# Side-chain replacements in a minibinder against an XRE family regulator

The target was a bacterial transcriptional regulator of the XRE family, possibly a single domain of it. Its binding site combined a largely hydrophobic helical surface with strands whose backbone was open to hydrogen bonding.

Target sequence: MSIKIHLGRLLGERRLRASEVARRTGINKNTLSSLYNEKVSGIRFDTLEKLCKFLNCSIGELIEYVPDEK

Starting minibinder, 82 residues: SRAIAEAINKIKSPEDRVFAILVLAAVKASKIKDPIESMNAFKARFYEIAAGVKGVDDKMGYVDIKFDSPEAREAIRIGENQ

Backbone model:
Amino acid sequence: MSIKIHLGRLLGERRLRASEVARRTGINKNTLSSLYNEKVSGIRFDTLEKLCKFLNCSIGELIEYVPDEK
Amino acid sequence: SRAIAEAINKIKSPEDRVFAILVLAAVKASKIKDPIESMNAFKARFYEIAAGVKGVDDKMGYVDIKFDSPEAREAIRIGENQ
Repeated sequence: MSIKIHLGRLLGERRLRASEVARRTGINKNTLSSLYNEKVSGIRFDTLEKLCKFLNCSIGELIEYVPDEK
Repeated sequence: SRAIAEAINKIKSPEDRVFAILVLAAVKASKIKDPIESMNAFKARFYEIAAGVKGVDDKMGYVDIKFDSPEAREAIRIGENQ
């Protein structure tokens, strides 16, 4: 079981770099790097909310539950 | 609710408990396309379950990209059916 984080795809679709997102949202750049690379040791709700607001996306577009490992 | 929280409390690691809650909140919100409504549903589901789960701080969430245990699978099965 896993969670897939679609930050990389969402940024690519919008032609945004993670560094630009960090600057514009105030989210710590190391936090964004971890999310972008899907190497997450912790996620805060305020981080998720800031990303969804900035990207104008649903939480389901940002994170996805994957029941089986592939 | 209470059955879901009891199942999650059987998970040994508090971090894995939070992960299970996050999974169930994400499942609940997954069909909502509106950004504001989906976030509200996600948070509401998380706090609803977390209220009965031991050792979980409401402002902490640690997500491993995957985990697996019999207790976690059972908790998610129960939550998906409610």

All structures and binding effects were computed, not measured. Each trial altered the working design, the best variant up to that point, and was compared with it.

## Trial 1: Phe67 to Ser

Phe67 to Ser in the binder likely gave a far better binder than the starting design. This loop residue kept its backbone hydrogen bond with target Met1 but gave up the ring's packing there. Binder Tyr62 gained a hydrogen bond to the backbone of target Gly42 and contact with Ile43. A small polar side chain may have let the neighbouring strand settle against the target. This variant became the working design.

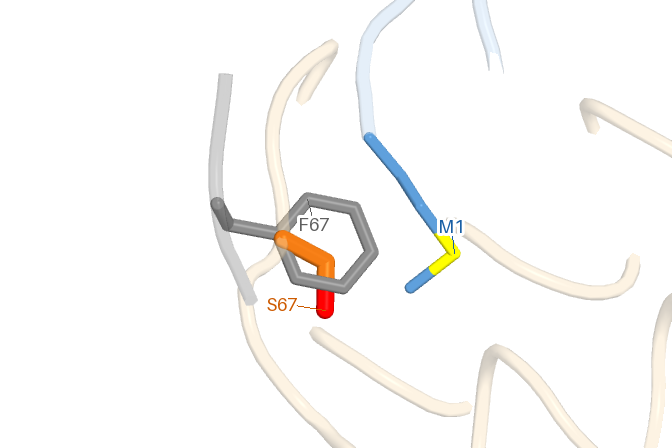
Phe67 to Ser beside target Met1, with the old side chain gray, the new one orange and target residues blue. Dashes in these pictures mark polar contacts in a single prediction; the description keeps to bonds found in a majority of the models.

## Trial 2: Ile65 to Leu

Our model suggested that Ile65 to Leu did not appreciably affect recognition of the target. This binder loop residue kept its backbone hydrogen bonds with target Ile3 and Ser41, while its side chain traded Val40 and Ile43 for Ile5. One hydrophobic fit apparently served as well as the other, and Ile65 stayed.

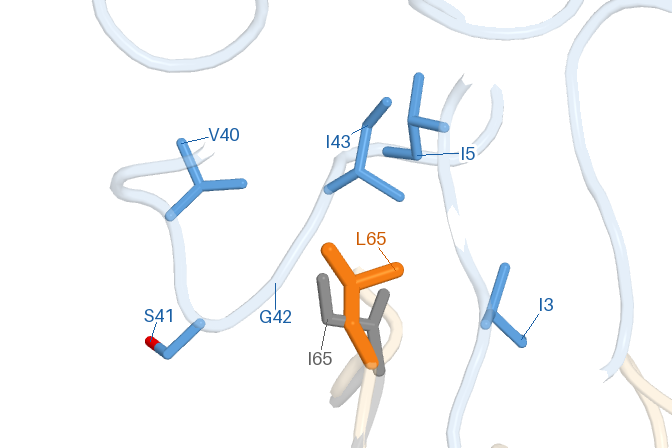
Ile65 to Leu among target Ile3, Ile5 and Val40 through Ile43.

## Trial 3: Lys33 to Asn

Introduced into this binder, Lys33 to Asn was predicted to be neutral for binding. Either side chain only grazed target Ser58 from a binder loop, so there was probably little to gain or lose. The working design was unchanged.

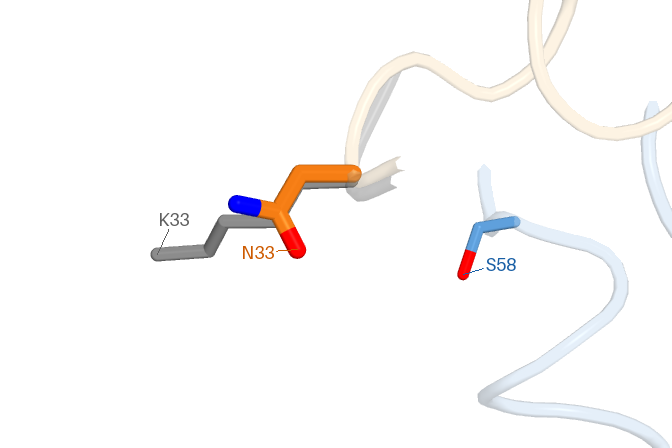
Lys33 to Asn near target Ser58.

## Trial 4: Ala26 to Leu and Ala72 to Ser

With Ala26 to Leu and Ala72 to Ser, interaction with the target was predicted to be disfavoured. In binder helix 2, leucine reached beyond target Ile63 to Ile59 and Glu64, but binder Val23 lost target Ile3 and binder Val27 lost target Tyr65. In helix 4, position 72 lost its faint contact with target Met1. The bulkier leucine may have displaced its helix, although neither replacement was tested alone. Neither was kept.

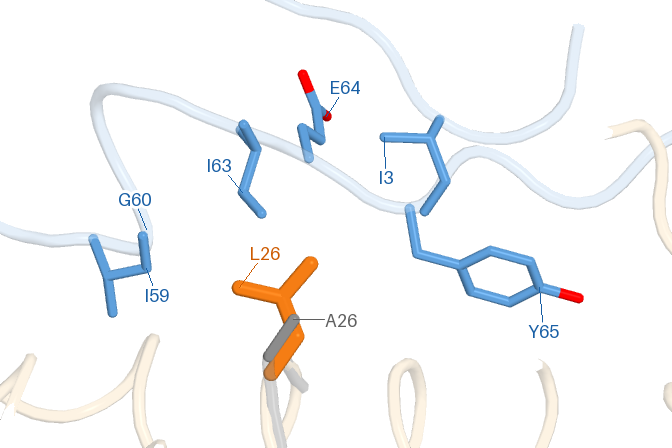
Ala26 to Leu with target Ile3, Ile59, Ile63, Glu64 and Tyr65.

## Trial 5: Pro35 to Ala

For Pro35 to Ala, expected binding was far weaker than the working design's. The proline, in binder helix 3, had rested against target Asn56 and Cys57, and without it the binder could not be placed reliably. Its rigid ring may both fit this target loop and restrain the binder's backbone. Pro35 stayed.

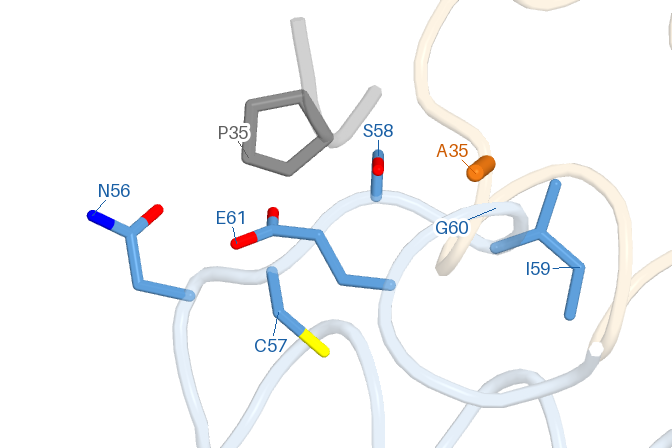
Pro35 to Ala, laid onto the working design's pose beside target Asn56 through Glu61.

## Trial 6: Ser38 to Asn and Lys43 to Tyr

Ser38 to Asn with Lys43 to Tyr likely made a far poorer binder. In binder helix 3, position 38 lost its hydrogen bond to the backbone of target Ile59, and position 43 exchanged a salt bridge with target Glu49 for a hydrogen bond. Asparagine has a different reach from serine, and tyrosine lacks lysine's charge, so either could have been responsible. Both were dropped.

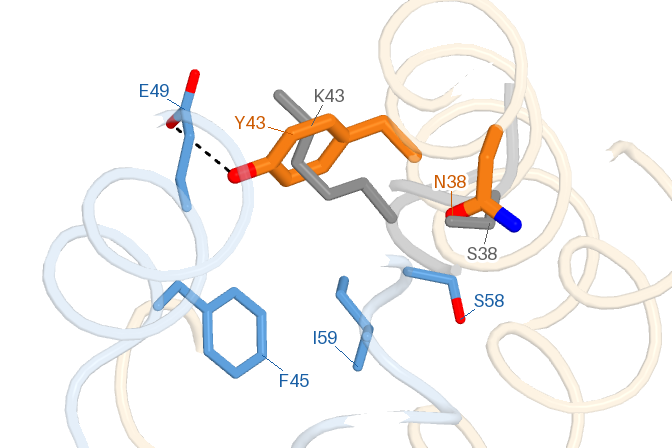
Ser38 to Asn and Lys43 to Tyr with target Phe45, Glu49, Ser58 and Ile59.

## Trial 7: Phe19 to Ile and Lys66 to Arg

Our model suggested that Phe19 to Ile with Lys66 to Arg greatly hindered recognition. The phenylalanine in binder helix 2 had lain against target Met1 and Ser2, whereas isoleucine scarcely reached that segment. Binder Arg66 found target Ser41, but its loop neighbours Ile65 and Ser67 lost their backbone hydrogen bonds to target Ile3 and Met1, respectively. The ring may have held the target's N-terminus in position, though the arginine could also have disturbed the loop. Neither was retained.

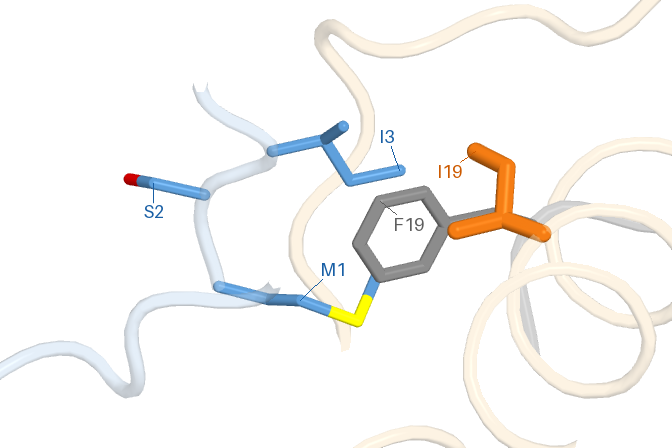
Phe19 to Ile beside target Met1, Ser2 and Ile3.

## Trial 8: Phe19 to Met and Pro35 to Phe

Introduced together, Phe19 to Met and Pro35 to Phe were a large predicted setback for binding. The original residues had met target Met1 and Ser2, and Asn56 and Cys57, respectively, and the variant had no dependable bound arrangement. Given trial 5, losing proline may have been enough, leaving methionine's effect unknown. The pair was set aside.

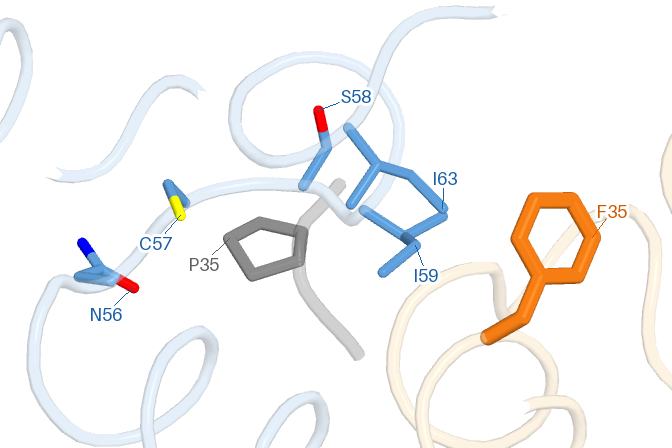
Pro35 to Phe, laid onto the working design's pose near target Asn56 through Ile59 and Ile63.

## Trial 9: Glu80 to Trp

With Glu80 to Trp, the modelled interaction was essentially unaffected. Tryptophan in binder helix 4 leaned on target Tyr65, which glutamate had only brushed, while binder Ile65 lost contact with target Ile43. The added aromatic packing brought no evident net benefit, and Glu80 stayed.

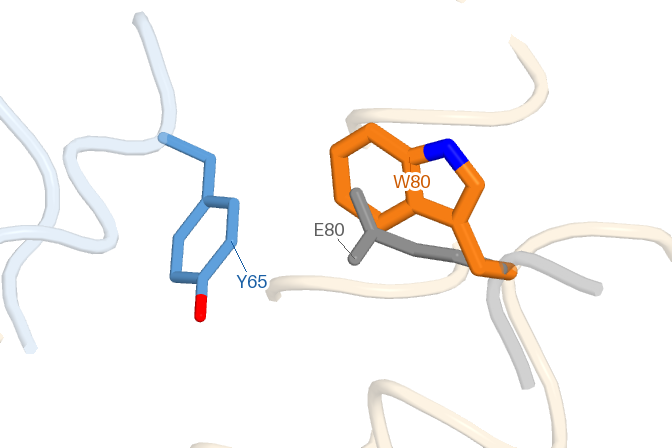
Glu80 to Trp beside target Tyr65.

## Trial 10: Phe46 to Leu and Arg73 to Lys

For Phe46 to Leu with Arg73 to Lys, expected binding was stronger than the working design's. Leucine in binder helix 3 still touched target Phe45, but that ring's other partners changed from binder Phe42 and Tyr47 to Val18 and Leu22. In helix 4, lysine kept contact with target Met1 but lost arginine's salt bridge with Asp68 and hydrogen bond to the Pro67 backbone.

The smaller leucine may have let target Phe45 nestle against helix 2, although the gain could not be assigned to either replacement. Both joined Ser67 in the working design.

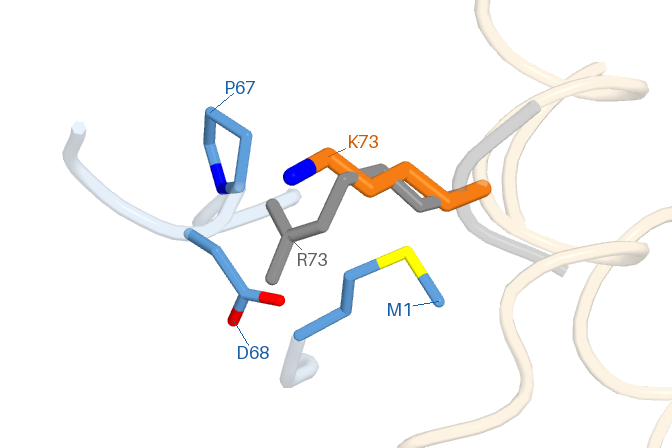
Arg73 to Lys with target Met1, Pro67 and Asp68.

## Trial 11: Lys33 to Leu and Lys43 to Phe

Lys33 to Leu with Lys43 to Phe likely produced a far poorer binder. No reliable complex emerged. Binder Lys33 had hardly touched target Ser58, whereas Lys43 had formed a salt bridge with target Glu49 that phenylalanine cannot make. Losing that charge was a plausible but unproven cause, as in trial 6. Both lysines stayed.

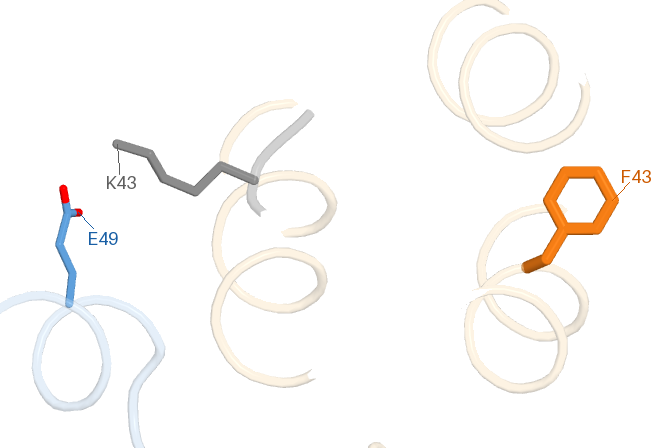
Lys43 to Phe, laid onto the working design's pose beside target Glu49.

## Trial 12: Ile65 to Leu

Our model suggested that Ile65 to Leu left recognition about the same in the updated working design too. Leucine preserved the backbone hydrogen bonds with target Ile3 and Ser41 and added packing against Ile3 and Ile5. The extra contact apparently contributed little, and the replacement was not adopted.

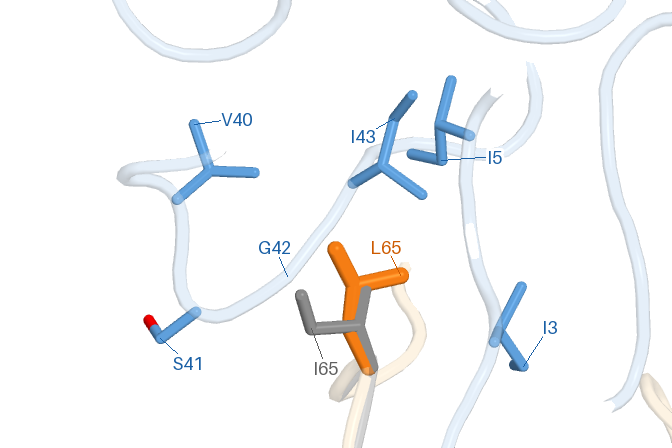
Ile65 to Leu with target Ile3, Ile5 and Val40 through Ile43.

## Trial 13: Pro35 to Ala

Introduced into the updated binder, Pro35 to Ala was again a large predicted setback. Without the ring that had met target Asn56 and Cys57, the binder's placement became uncertain. The replacements from trial 10 evidently did not compensate, and proline was kept.

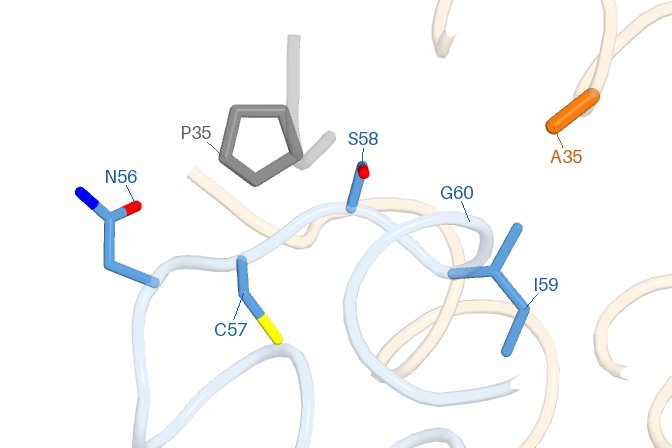
Pro35 to Ala, laid onto the working design's pose near target Asn56 through Gly60.

## Trial 14: Gly61 to Asp and Ile65 to Leu

With Gly61 to Asp and Ile65 to Leu, interaction was predicted to be largely unaffected. Binder loop position 61 kept its hydrogen bond with target Phe45, presumably because that bond joined backbone atoms and needed no particular side chain. Binder Leu65 again reached target Ile3 and Ile5. Neither replacement was carried forward.

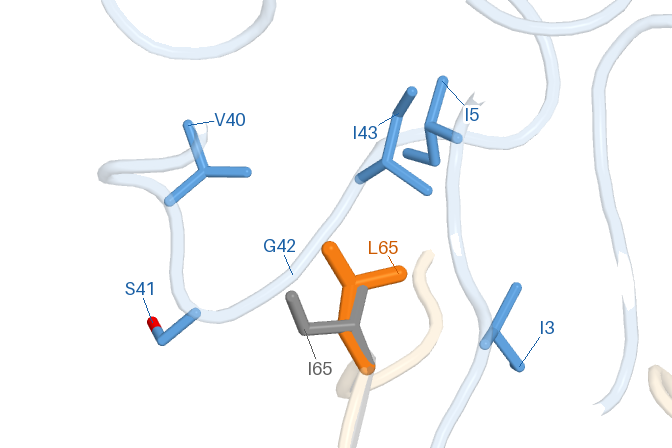
Ile65 to Leu near target Ile3, Ile5 and Val40 through Ile43.

## Trial 15: Pro35 to Ala and Ile65 to Leu

For Pro35 to Ala with Ile65 to Leu, expected binding was far weaker than the working design's. The complex was too uncertain for its contacts to be read. Since leucine alone had been neutral and alanine alone very damaging, the probable cause was the loss of proline beside target Asn56 and Cys57. The working design stood.

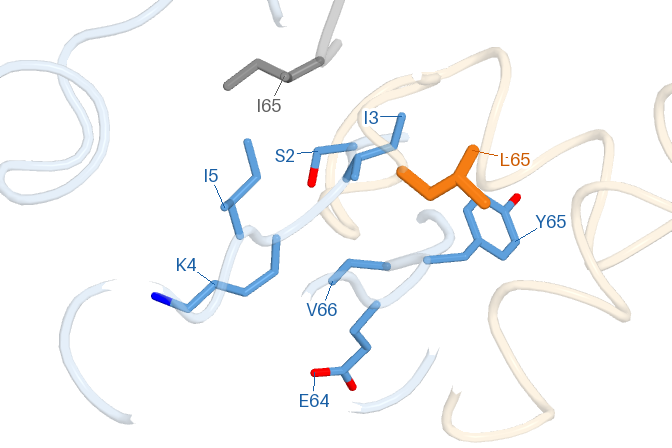
Ile65 to Leu, laid onto the working design's pose with target Ser2 through Ile5 and Glu64 through Val66.

## Trial 16: Ile65 to Leu and Glu80 to Arg

Ile65 to Leu with Glu80 to Arg likely left the binder on par with the working design. Leucine kept the backbone pairing with target Ile3 and Ser41, and arginine lay against target Tyr65, as tryptophan had. Binder position 80 thus seemed tolerant of acidic, aromatic and basic side chains. Neither replacement was adopted.

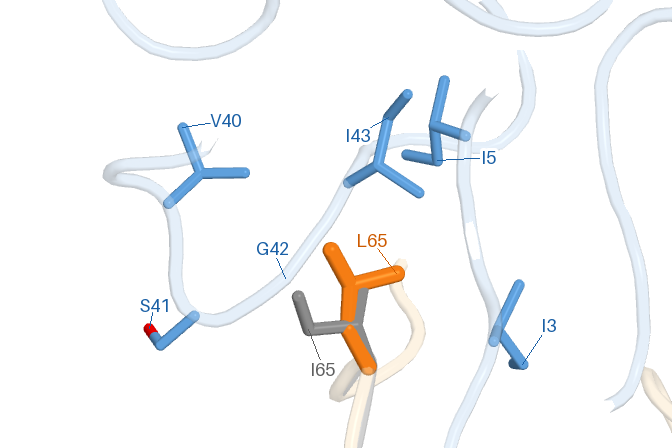
Ile65 to Leu beside target Ile3, Ile5 and Val40 through Ile43.

## Trial 17: Leu22 to Arg and Ala29 to Ser

Our model suggested that Leu22 to Arg with Ala29 to Ser severely hindered recognition. In binder helix 2, Leu22 had pressed against target Phe45, while Ala29 only skimmed target Ile59. The variant could not be positioned with confidence. A charge in the hydrophobic patch around target Phe45 was the likelier cause, though serine was not ruled out. Both were discarded.

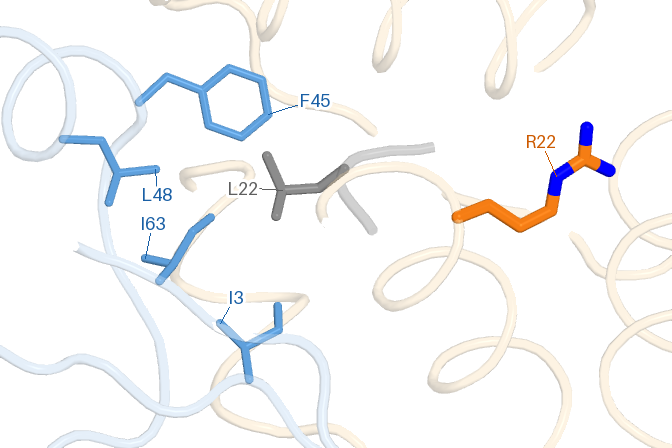
Leu22 to Arg, laid onto the working design's pose among target Ile3, Phe45, Leu48 and Ile63.

## Trial 18: Pro35 to Ala and Gly61 to Asp

Introduced together, Pro35 to Ala and Gly61 to Asp were a major setback for computed binding. No trustworthy complex showed whether the backbone bond from position 61 to target Phe45 survived. Aspartate had been tolerated in trial 14, which pointed again to the missing proline. Neither replacement was kept.

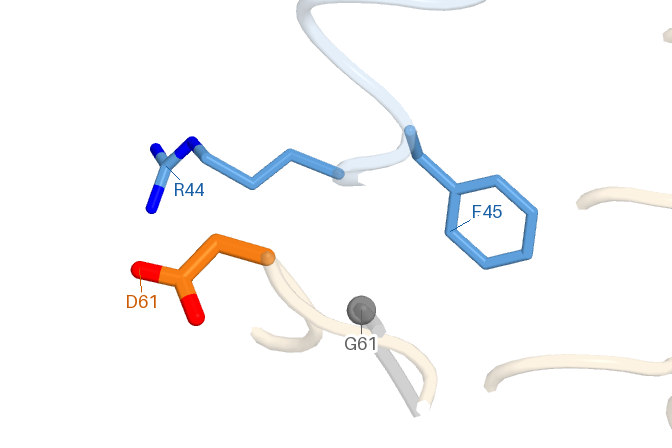
Gly61 to Asp beside target Arg44 and Phe45.

## Trial 19: Ser30 to Gly and Ile65 to Thr

With Ser30 to Gly and Ile65 to Thr, interaction was predicted to be strongly disfavoured. Binder Ser30 had lightly touched target Gly60, and binder Ile65 had lain along target Val40, Ser41 and Gly42. The variant gave no reliable contacts to explain the result. Glycine may have loosened helix 2, or the smaller, polar threonine may have packed poorly. Both were rejected.

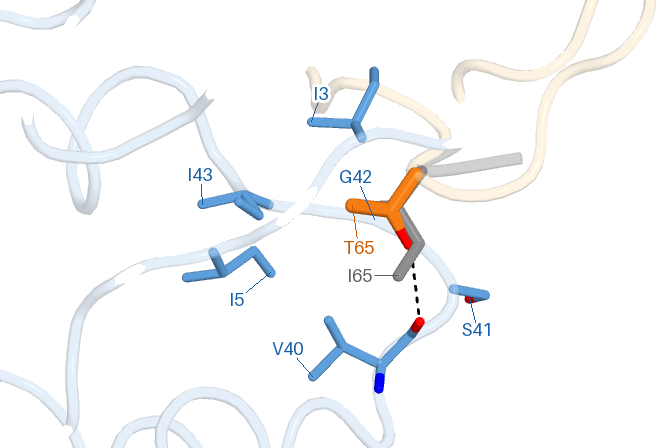
Ile65 to Thr among target Ile3, Ile5 and Val40 through Ile43.

## The final design

The best design overall came from trial 10 and carried Phe46 to Leu, Phe67 to Ser and Arg73 to Lys. It was predicted to bind far better than the start, with a confidently modelled interface.

Final sequence: SRAIAEAINKIKSPEDRVFAILVLAAVKASKIKDPIESMNAFKARLYEIAAGVKGVDDKMGYVDIKSDSPEAKEAIRIGENQ

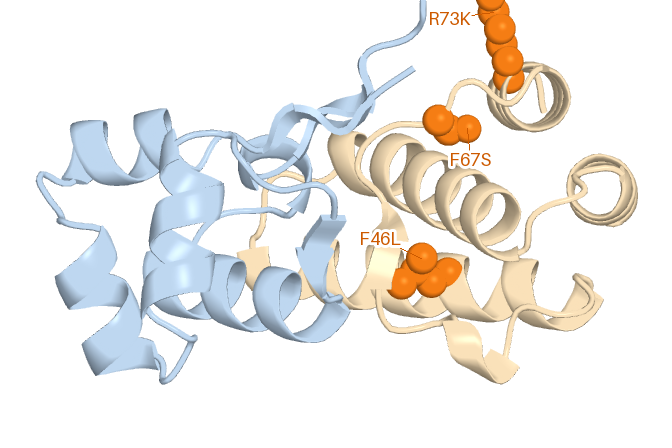
The whole final complex, with the target pale blue, the binder pale orange and side chains differing from the start as orange spheres.

## What this target wants from a binder

Against the target's helices, the predictions favoured hydrophobic side chains, with binder Val18, Leu22 and Leu46 around target Phe45 and a small Ala26 against target Ile63. The clearest preference was for binder Pro35 at target Asn56 and Cys57. Paired replacements also suggested keeping binder Ser38, whose hydroxyl can reach the target's Ile59 backbone, and a positive Lys43 opposite target Glu49.

Along the target's strands and N-terminus, the favoured design paired backbones through binder Gly61, Val63, Ile65 and Ser67, with aromatic Phe19 covering the target's first residues. Position 65 accepted isoleucine or leucine, and position 67 did far better with serine than with phenylalanine. Extra packing at position 80 brought no predicted gain.

Above all, the predictions argued against replacing Pro35. More tentatively, because these changes came in pairs, they disfavoured a charge at binder position 22, bulk at 26, an uncharged aromatic at 43, threonine at 65 and loss of the ring at 19.